Client: The target is a DUF3088 domain-containing protein from Alphaproteobacteria.

Target sequence: MPRDHLFLLAPDFVDPAYPGRRFYCWHCALIEGVLAGFPALAGRLDVTRLPWPRPRQALIDRVGEAHQSLPLLVLAADAPDCLATRRHGAVRFIADMDAILRALHERHGIPEPHP

Starting minibinder: MSELDKMIEEVKKQLSPKQLKRFEEMAEQVREQMKKNGASKKTVFYMMNFLKYYANLLKEEKE

In silico complex, binder last:
Amino acid sequence: MPRDHLFLLAPDFVDPAYPGRRFYCWHCALIEGVLAGFPALAGRLDVTRLPWPRPRQALIDRVGEAHQSLPLLVLAADAPDCLATRRHGAVRFIADMDAILRALHERHGIPEPHP
Amino acid sequence: MSELDKMIEEVKKQLSPKQLKRFEEMAEQVREQMKKNGASKKTVFYMMNFLKYYANLLKEEKE
Repeated sequence: MPRDHLFLLAPDFVDPAYPGRRFYCWHCALIEGVLAGFPALAGRLDVTRLPWPRPRQALIDRVGEAHQSLPLLVLAADAPDCLATRRHGAVRFIADMDAILRALHERHGIPEPHP
Repeated sequence: MSELDKMIEEVKKQLSPKQLKRFEEMAEQVREQMKKNGASKKTVFYMMNFLKYYANLLKEEKE
């Protein structure tokens, strides 16, 4: 696996517990905004957008059944260990939105917004 | 008035009536969440970009 792999929940989804309503994941929308604002980033990452229903098999195959929440960033093998917050076997990953954004900054040079 | 409001008005010109309804619903949800959270300049910037991305998704969907 040669590149960092970002998993996001696709926006504008339905949940059968709430018929007639549509939803989005706030954290995934933020990361979509980062991707849209820095198009060069899209060429440096693999990005998979998943539909809402579980099981989320593409995610399970990478990080196990226990870690199906999104967003989630699977780190490439060359990533520094200090960026990882979780492990599944040899796979290192990040499930916290702020840590994902920091890792994208550190690894791919996303500039910080001027304060 | 706001940069978000200005962007929304520009995007609406590009959307069909069905697309516009869905876009406005998403934009309202985003606006409400930013108000609840006291969104920073950074957050507003990213969410404006998300709404532009979402508008493009709507334009690419089959009607």

Consultant: All structures and binding effects here are computed predictions, untested by experiment.

Client: The first step changes binder Gln29 to Leu, Gln33 to Glu and Tyr53 to Lys. The originals touch target Tyr24, Trp26 and Glu32 respectively, and Tyr53 hydrogen-bonds to target Arg49. Will this variant bind worse?

Consultant: Yes, far worse in the prediction. No reliable binding pose emerges, and no single mutation can be blamed.

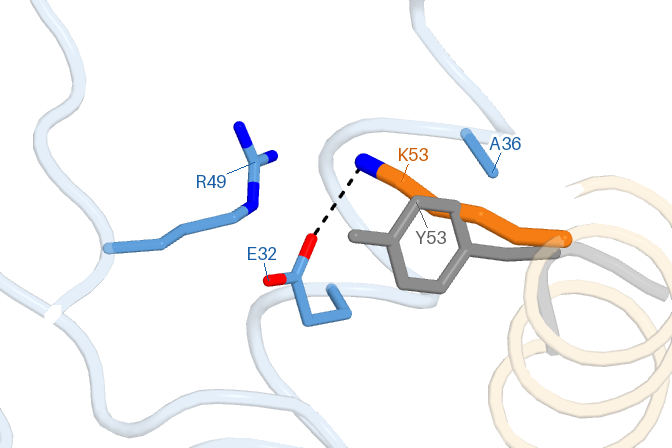
Binder Tyr53 to Lys, with the old side chain gray, the new one orange, and target Glu32, Ala36 and Arg49 blue. In every panel, a dashed line is a polar contact in that particular model; some don't hold up in repeat predictions, and the text doesn't count them.

Client: Briefly, what is the expected effect of binder Gln29 to Ile alone, where glutamine rests against target Tyr24?

Consultant: It is expected to diminish binding greatly, leaving the binder's placement uncertain. Branching near the backbone may suit this spot in binder helix 2 poorly.

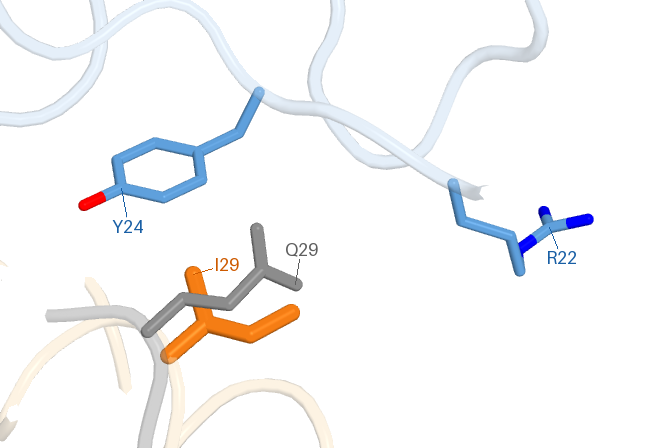
Binder Gln29 to Ile, with target Arg22 and Tyr24.

Client: How do binder Gln29 to Tyr and Thr43 to Ser affect the favourability of binding? The originals contact target Tyr24 and Trp26 respectively.

Consultant: Predicted favourability goes down. Tyr29 reaches target Phe23 as well as Tyr24, but Ser43 only grazes Trp26. Losing threonine's methyl group may matter, though either mutation could be responsible.

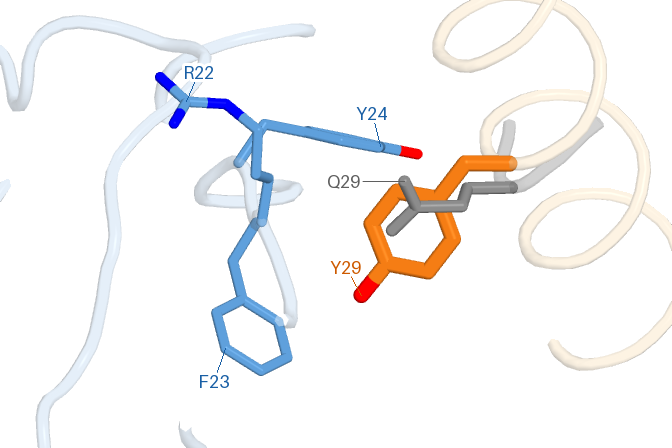
Binder Gln29 to Tyr, with target Arg22, Phe23 and Tyr24.

Client: Would binder Met26 to Asn, Gln29 to Thr and Val30 to Leu destabilise the complex? All three originals touch target Tyr24, and Met26 also meets target Asp12.

Consultant: Yes, severe destabilisation is predicted, with no dependable pose. Together they may spoil the fit around Tyr24.

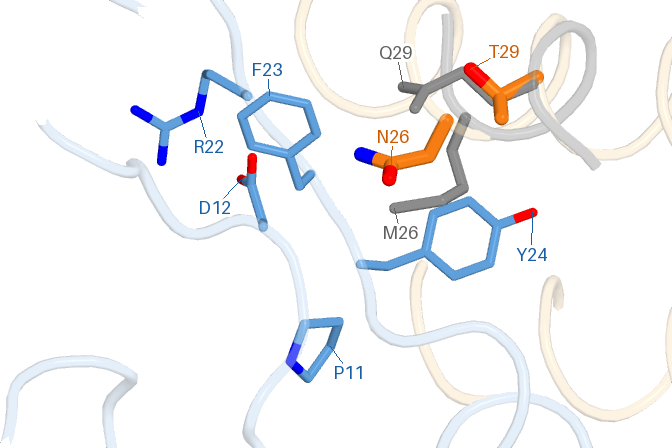
Binder Met26 to Asn and Gln29 to Thr, with target Asp12, Arg22 and Tyr24.

Client: If I change only binder Tyr53 to Gln, replacing the partner of target Glu32 and Arg49, does binding go down?

Consultant: Yes, predicted binding drops sharply, and the interface is unresolved. Glutamine can hydrogen-bond, but probably lacks the ring's reach and surface.

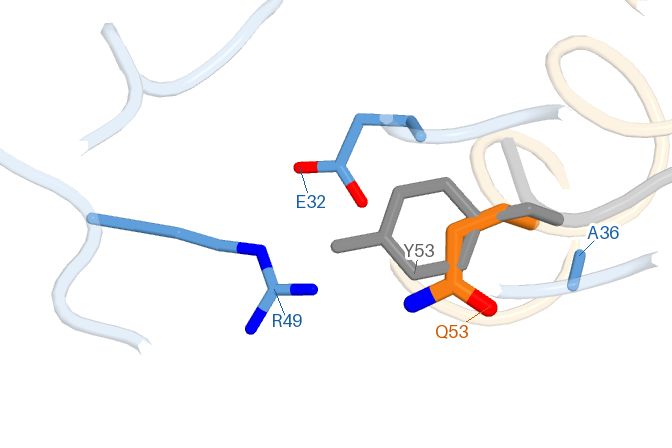
Binder Tyr53 to Gln, with target Glu32, Ala36 and Arg49.

Client: Binder Asn37 only brushes target Trp26. Will the Asn37 to Ile variant bind worse?

Consultant: No, it is predicted to bind better and becomes the best design so far. Ile37 settles against Trp26, plausibly burying more of that hydrophobic ring.

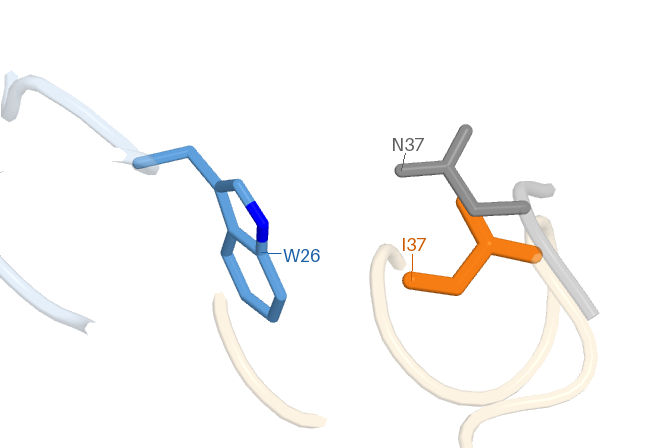
Binder Asn37 to Ile, with target Trp26.

Client: From there, what should binder Phe23 to Tyr, Ile37 to Lys and Lys42 to Arg do? Only Ile37 currently has a steady contact, with target Trp26.

Consultant: Essentially no effect is expected, so they are not kept. Tyr23 has no steady partner, and Lys37 still meets Trp26. Arg42 touches target Pro113 and hydrogen-bonds to the target's Glu112 backbone, yet these added contacts bring no net gain.

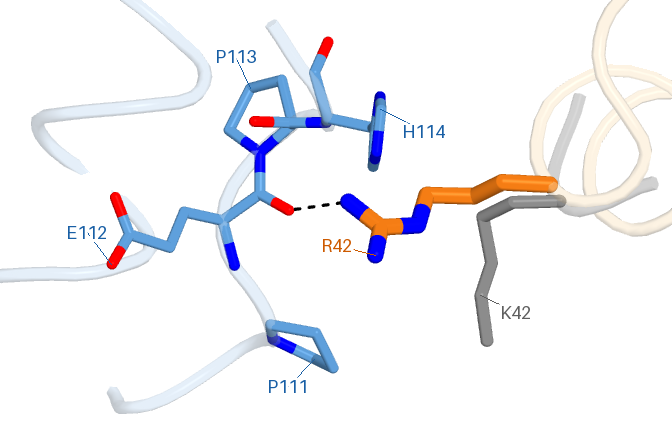
Binder Lys42 to Arg, with target Glu112 and Pro113.

Client: How is favourability affected by binder Met26 to Ile with Ile37 to Lys? Met26 touches target Asp12 and Tyr24, and Ile37 target Trp26.

Consultant: Computed favourability goes up, and both carry forward. Ile26 adds contacts with target Arg22 and Phe23, while Lys37 retains Trp26. Binder Gln29 now hydrogen-bonds to the target's Arg22 backbone, and binder Gln33 to Tyr24. Helix 2 may sit more snugly against this loop, though neither mutation is isolated.

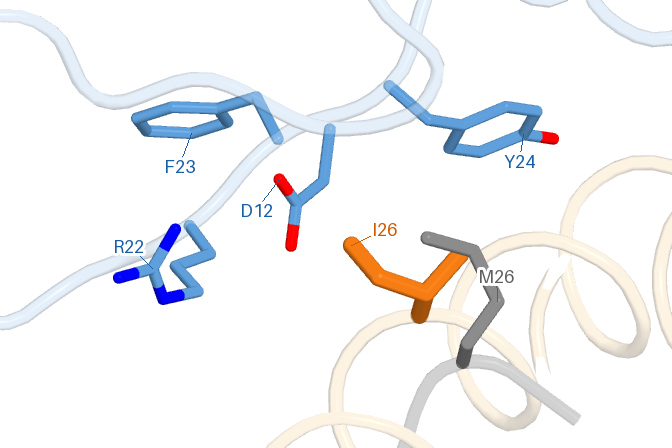
Binder Met26 to Ile, with target Asp12, Arg22, Phe23 and Tyr24.

Client: Binder Tyr54 lies against target Pro11 and Asp12, hydrogen-bonding to the latter. Would Tyr54 to Glu destabilise the complex?

Consultant: Yes, drastically in the model, which gives no trustworthy pose. Glutamate removes the ring and probably repels Asp12.

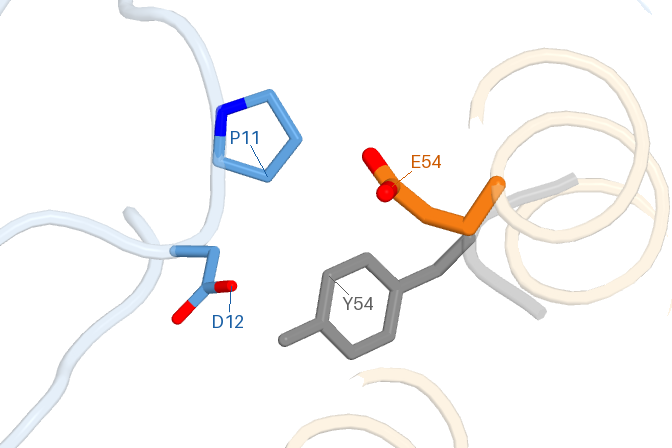
Binder Tyr54 to Glu, with target Pro11 and Asp12.

Client: Binder Phe50 contacts target Pro11, Ala29 and Glu32. If I introduce Phe50 to Gln, does binding go down?

Consultant: Yes, predicted binding falls steeply, without a clear docking arrangement. A polar amide likely covers this patch poorly.

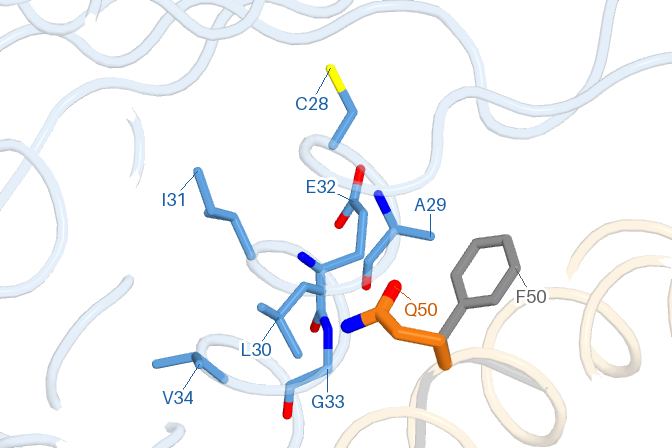
Binder Phe50 to Gln, overlaid on the earlier pose, with target Ala29, Glu32 and Gly33.

Client: Binder Asn49 touches target Gly33 and hydrogen-bonds to its backbone. Will Asn49 to Gln bind worse?

Consultant: No, about equally by prediction, so Asn49 stays. Gln49 keeps the contact without the hydrogen bond, while binder Gln33 gains packing against target Tyr24. The lost bond may be minor or compensated.

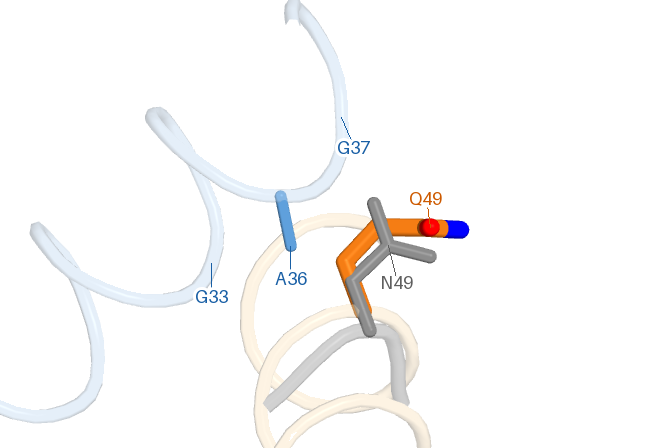
Binder Asn49 to Gln, with target Gly33, Ala36 and Gly37.

Client: What is expected from binder Glu25 to Asp with Phe50 to Ile? Glu25 hydrogen-bonds to the target's Arg22 backbone, and Phe50 covers target Pro11, Ala29 and Glu32.

Consultant: Greatly diminished binding is expected, and the new contacts cannot be placed reliably. Aspartate may fall short, or isoleucine may not fill the ring's space.

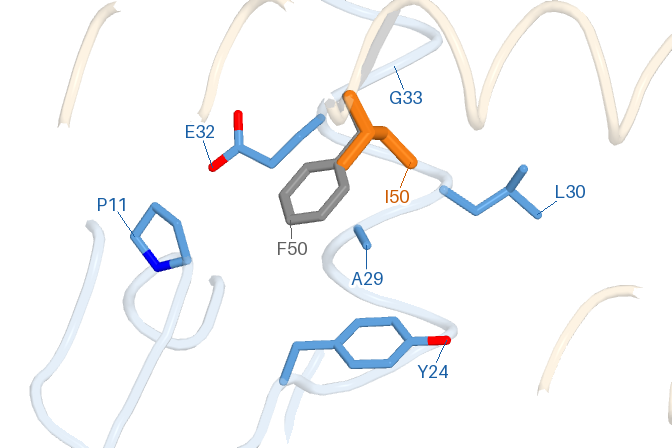
Binder Phe50 to Ile, overlaid on the earlier pose, with target Pro11, Ala29 and Glu32.

Client: How does favourability respond to binder Gln33 to His, Met34 to Leu and Met47 to Phe? All three originals touch target Trp26. Gln33 also hydrogen-bonds to target Tyr24, and Met47 meets target Ala29 and Leu30.

Consultant: It is predicted to rise, making this the best design so far. Those contacts persist, and His33 adds packing against Tyr24. Less flexible side chains may fit around Trp26 better, but the credit belongs to the set.

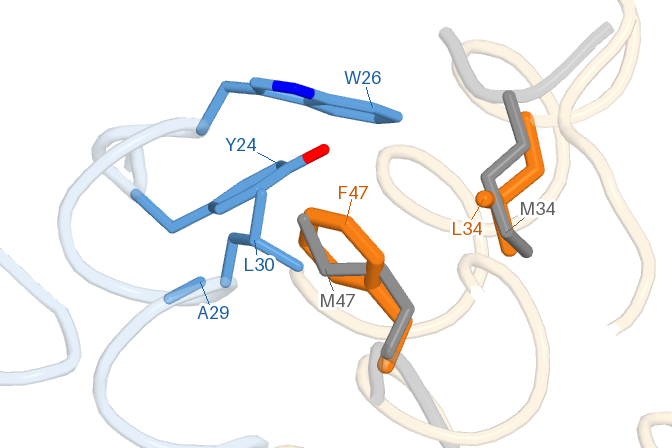
Binder Met47 to Phe and Met34 to Leu, with target Trp26, Ala29 and Leu30.

Client: Would binder Lys37 to Tyr, where lysine leans on target Trp26, destabilise the complex?

Consultant: Yes, strong destabilisation is predicted. Tyr37 finds no steady partner, and binder Ile26 loses target Asp12 and Arg22. The bulky ring may shift helix 2.

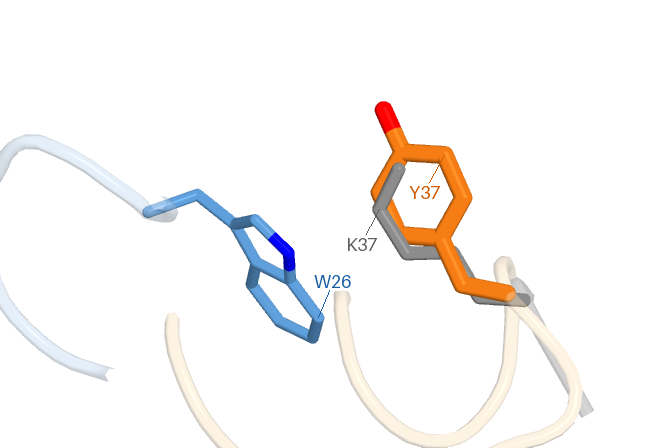
Binder Lys37 to Tyr, with target Trp26.

Client: If I introduce binder Gln29 to Glu and Lys37 to Asn, does binding go down? Gln29 touches target Tyr24 and hydrogen-bonds to the target's Arg22 backbone, while Lys37 meets target Trp26.

Consultant: Yes, modelled binding drops greatly. Glu29 keeps Tyr24 but loses the hydrogen bond, perhaps because it lacks a donor. Asn37 disengages, binder Glu25 loses target Arg22, and binder Ile26 loses target Asp12.

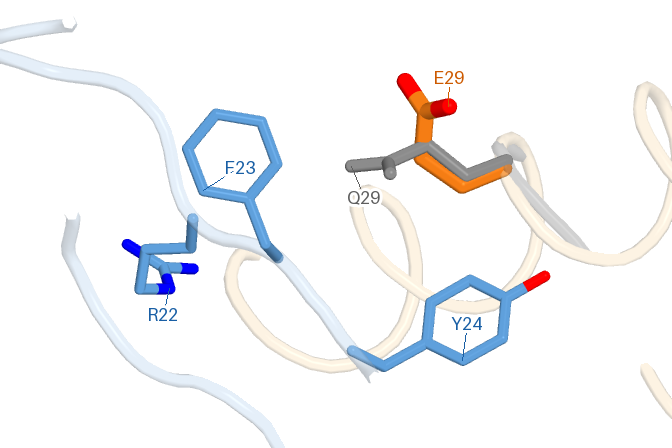
Binder Gln29 to Glu, with target Arg22, Phe23 and Tyr24.

Client: Will binder His33 to Glu, Leu34 to Phe and Phe50 to Tyr make binding worse? His33 touches target Tyr24 and Trp26, Leu34 shares Trp26, and Phe50 covers target Pro11, Ala29 and Glu32.

Consultant: Yes, far worse by prediction. Tyr50 gains target Tyr24 and a hydrogen bond to Pro11's backbone, but Glu33 loses Tyr24, and binder Phe34 and Lys37 lose Trp26. Those losses plausibly outweigh the gains.

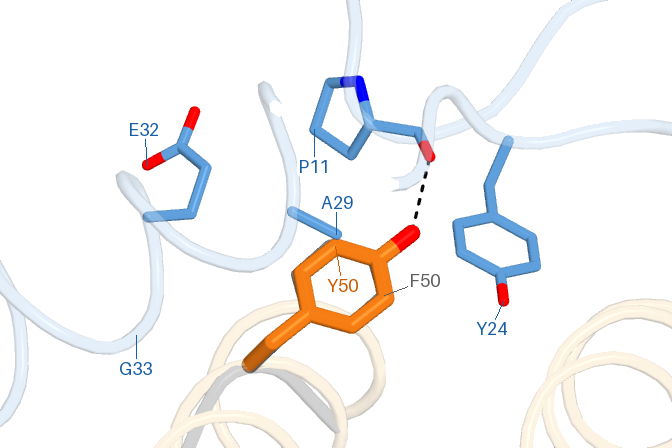
Binder Phe50 to Tyr, with target Pro11, Tyr24, Ala29 and Glu32.

Client: Which design is best overall?

Consultant: The binder carrying Met26 to Ile, Gln33 to His, Met34 to Leu, Asn37 to Lys and Met47 to Phe, predicted to bind far better than the start.

Final sequence: MSELDKMIEEVKKQLSPKQLKRFEEIAEQVREHLKKKGASKKTVFYFMNFLKYYANLLKEEKE

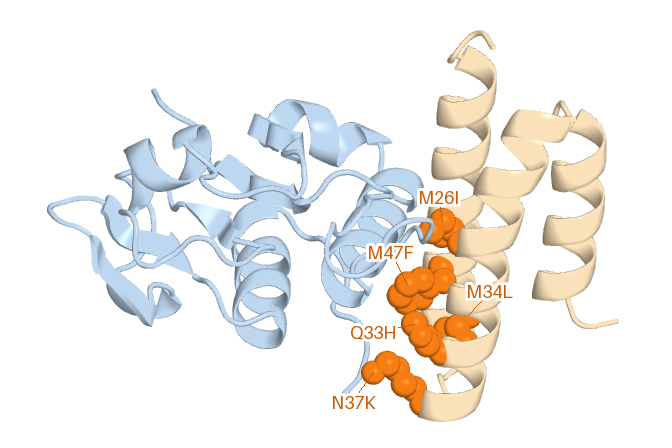
The final complex, with the target pale blue, the binder pale orange and the changed side chains as orange spheres.

Client: What does this target want from a binder?

Consultant: The predictions favour enclosing target Trp26 with binder His33, Leu34 and Phe47, plus the aliphatic surface of lysine or isoleucine at 37. Along the target loop from Arg22 to Tyr24, they favour hydrophobic Ile26 and Val30 on the binder, with hydrogen bonds from its Glu25, Gln29 and His33. On binder helix 3, they favour aromatic rings: Phe50 against target Pro11 and Ala29, Tyr53 reaching target Arg49, and Tyr54 reaching target Asp12.

Single binder mutations argue against isoleucine at 29, tyrosine at 37, glutamine at 50 or 53, and glutamate at 54. Every variant replacing Gln29 or Phe50 is predicted to bind worse, though most also carry other mutations.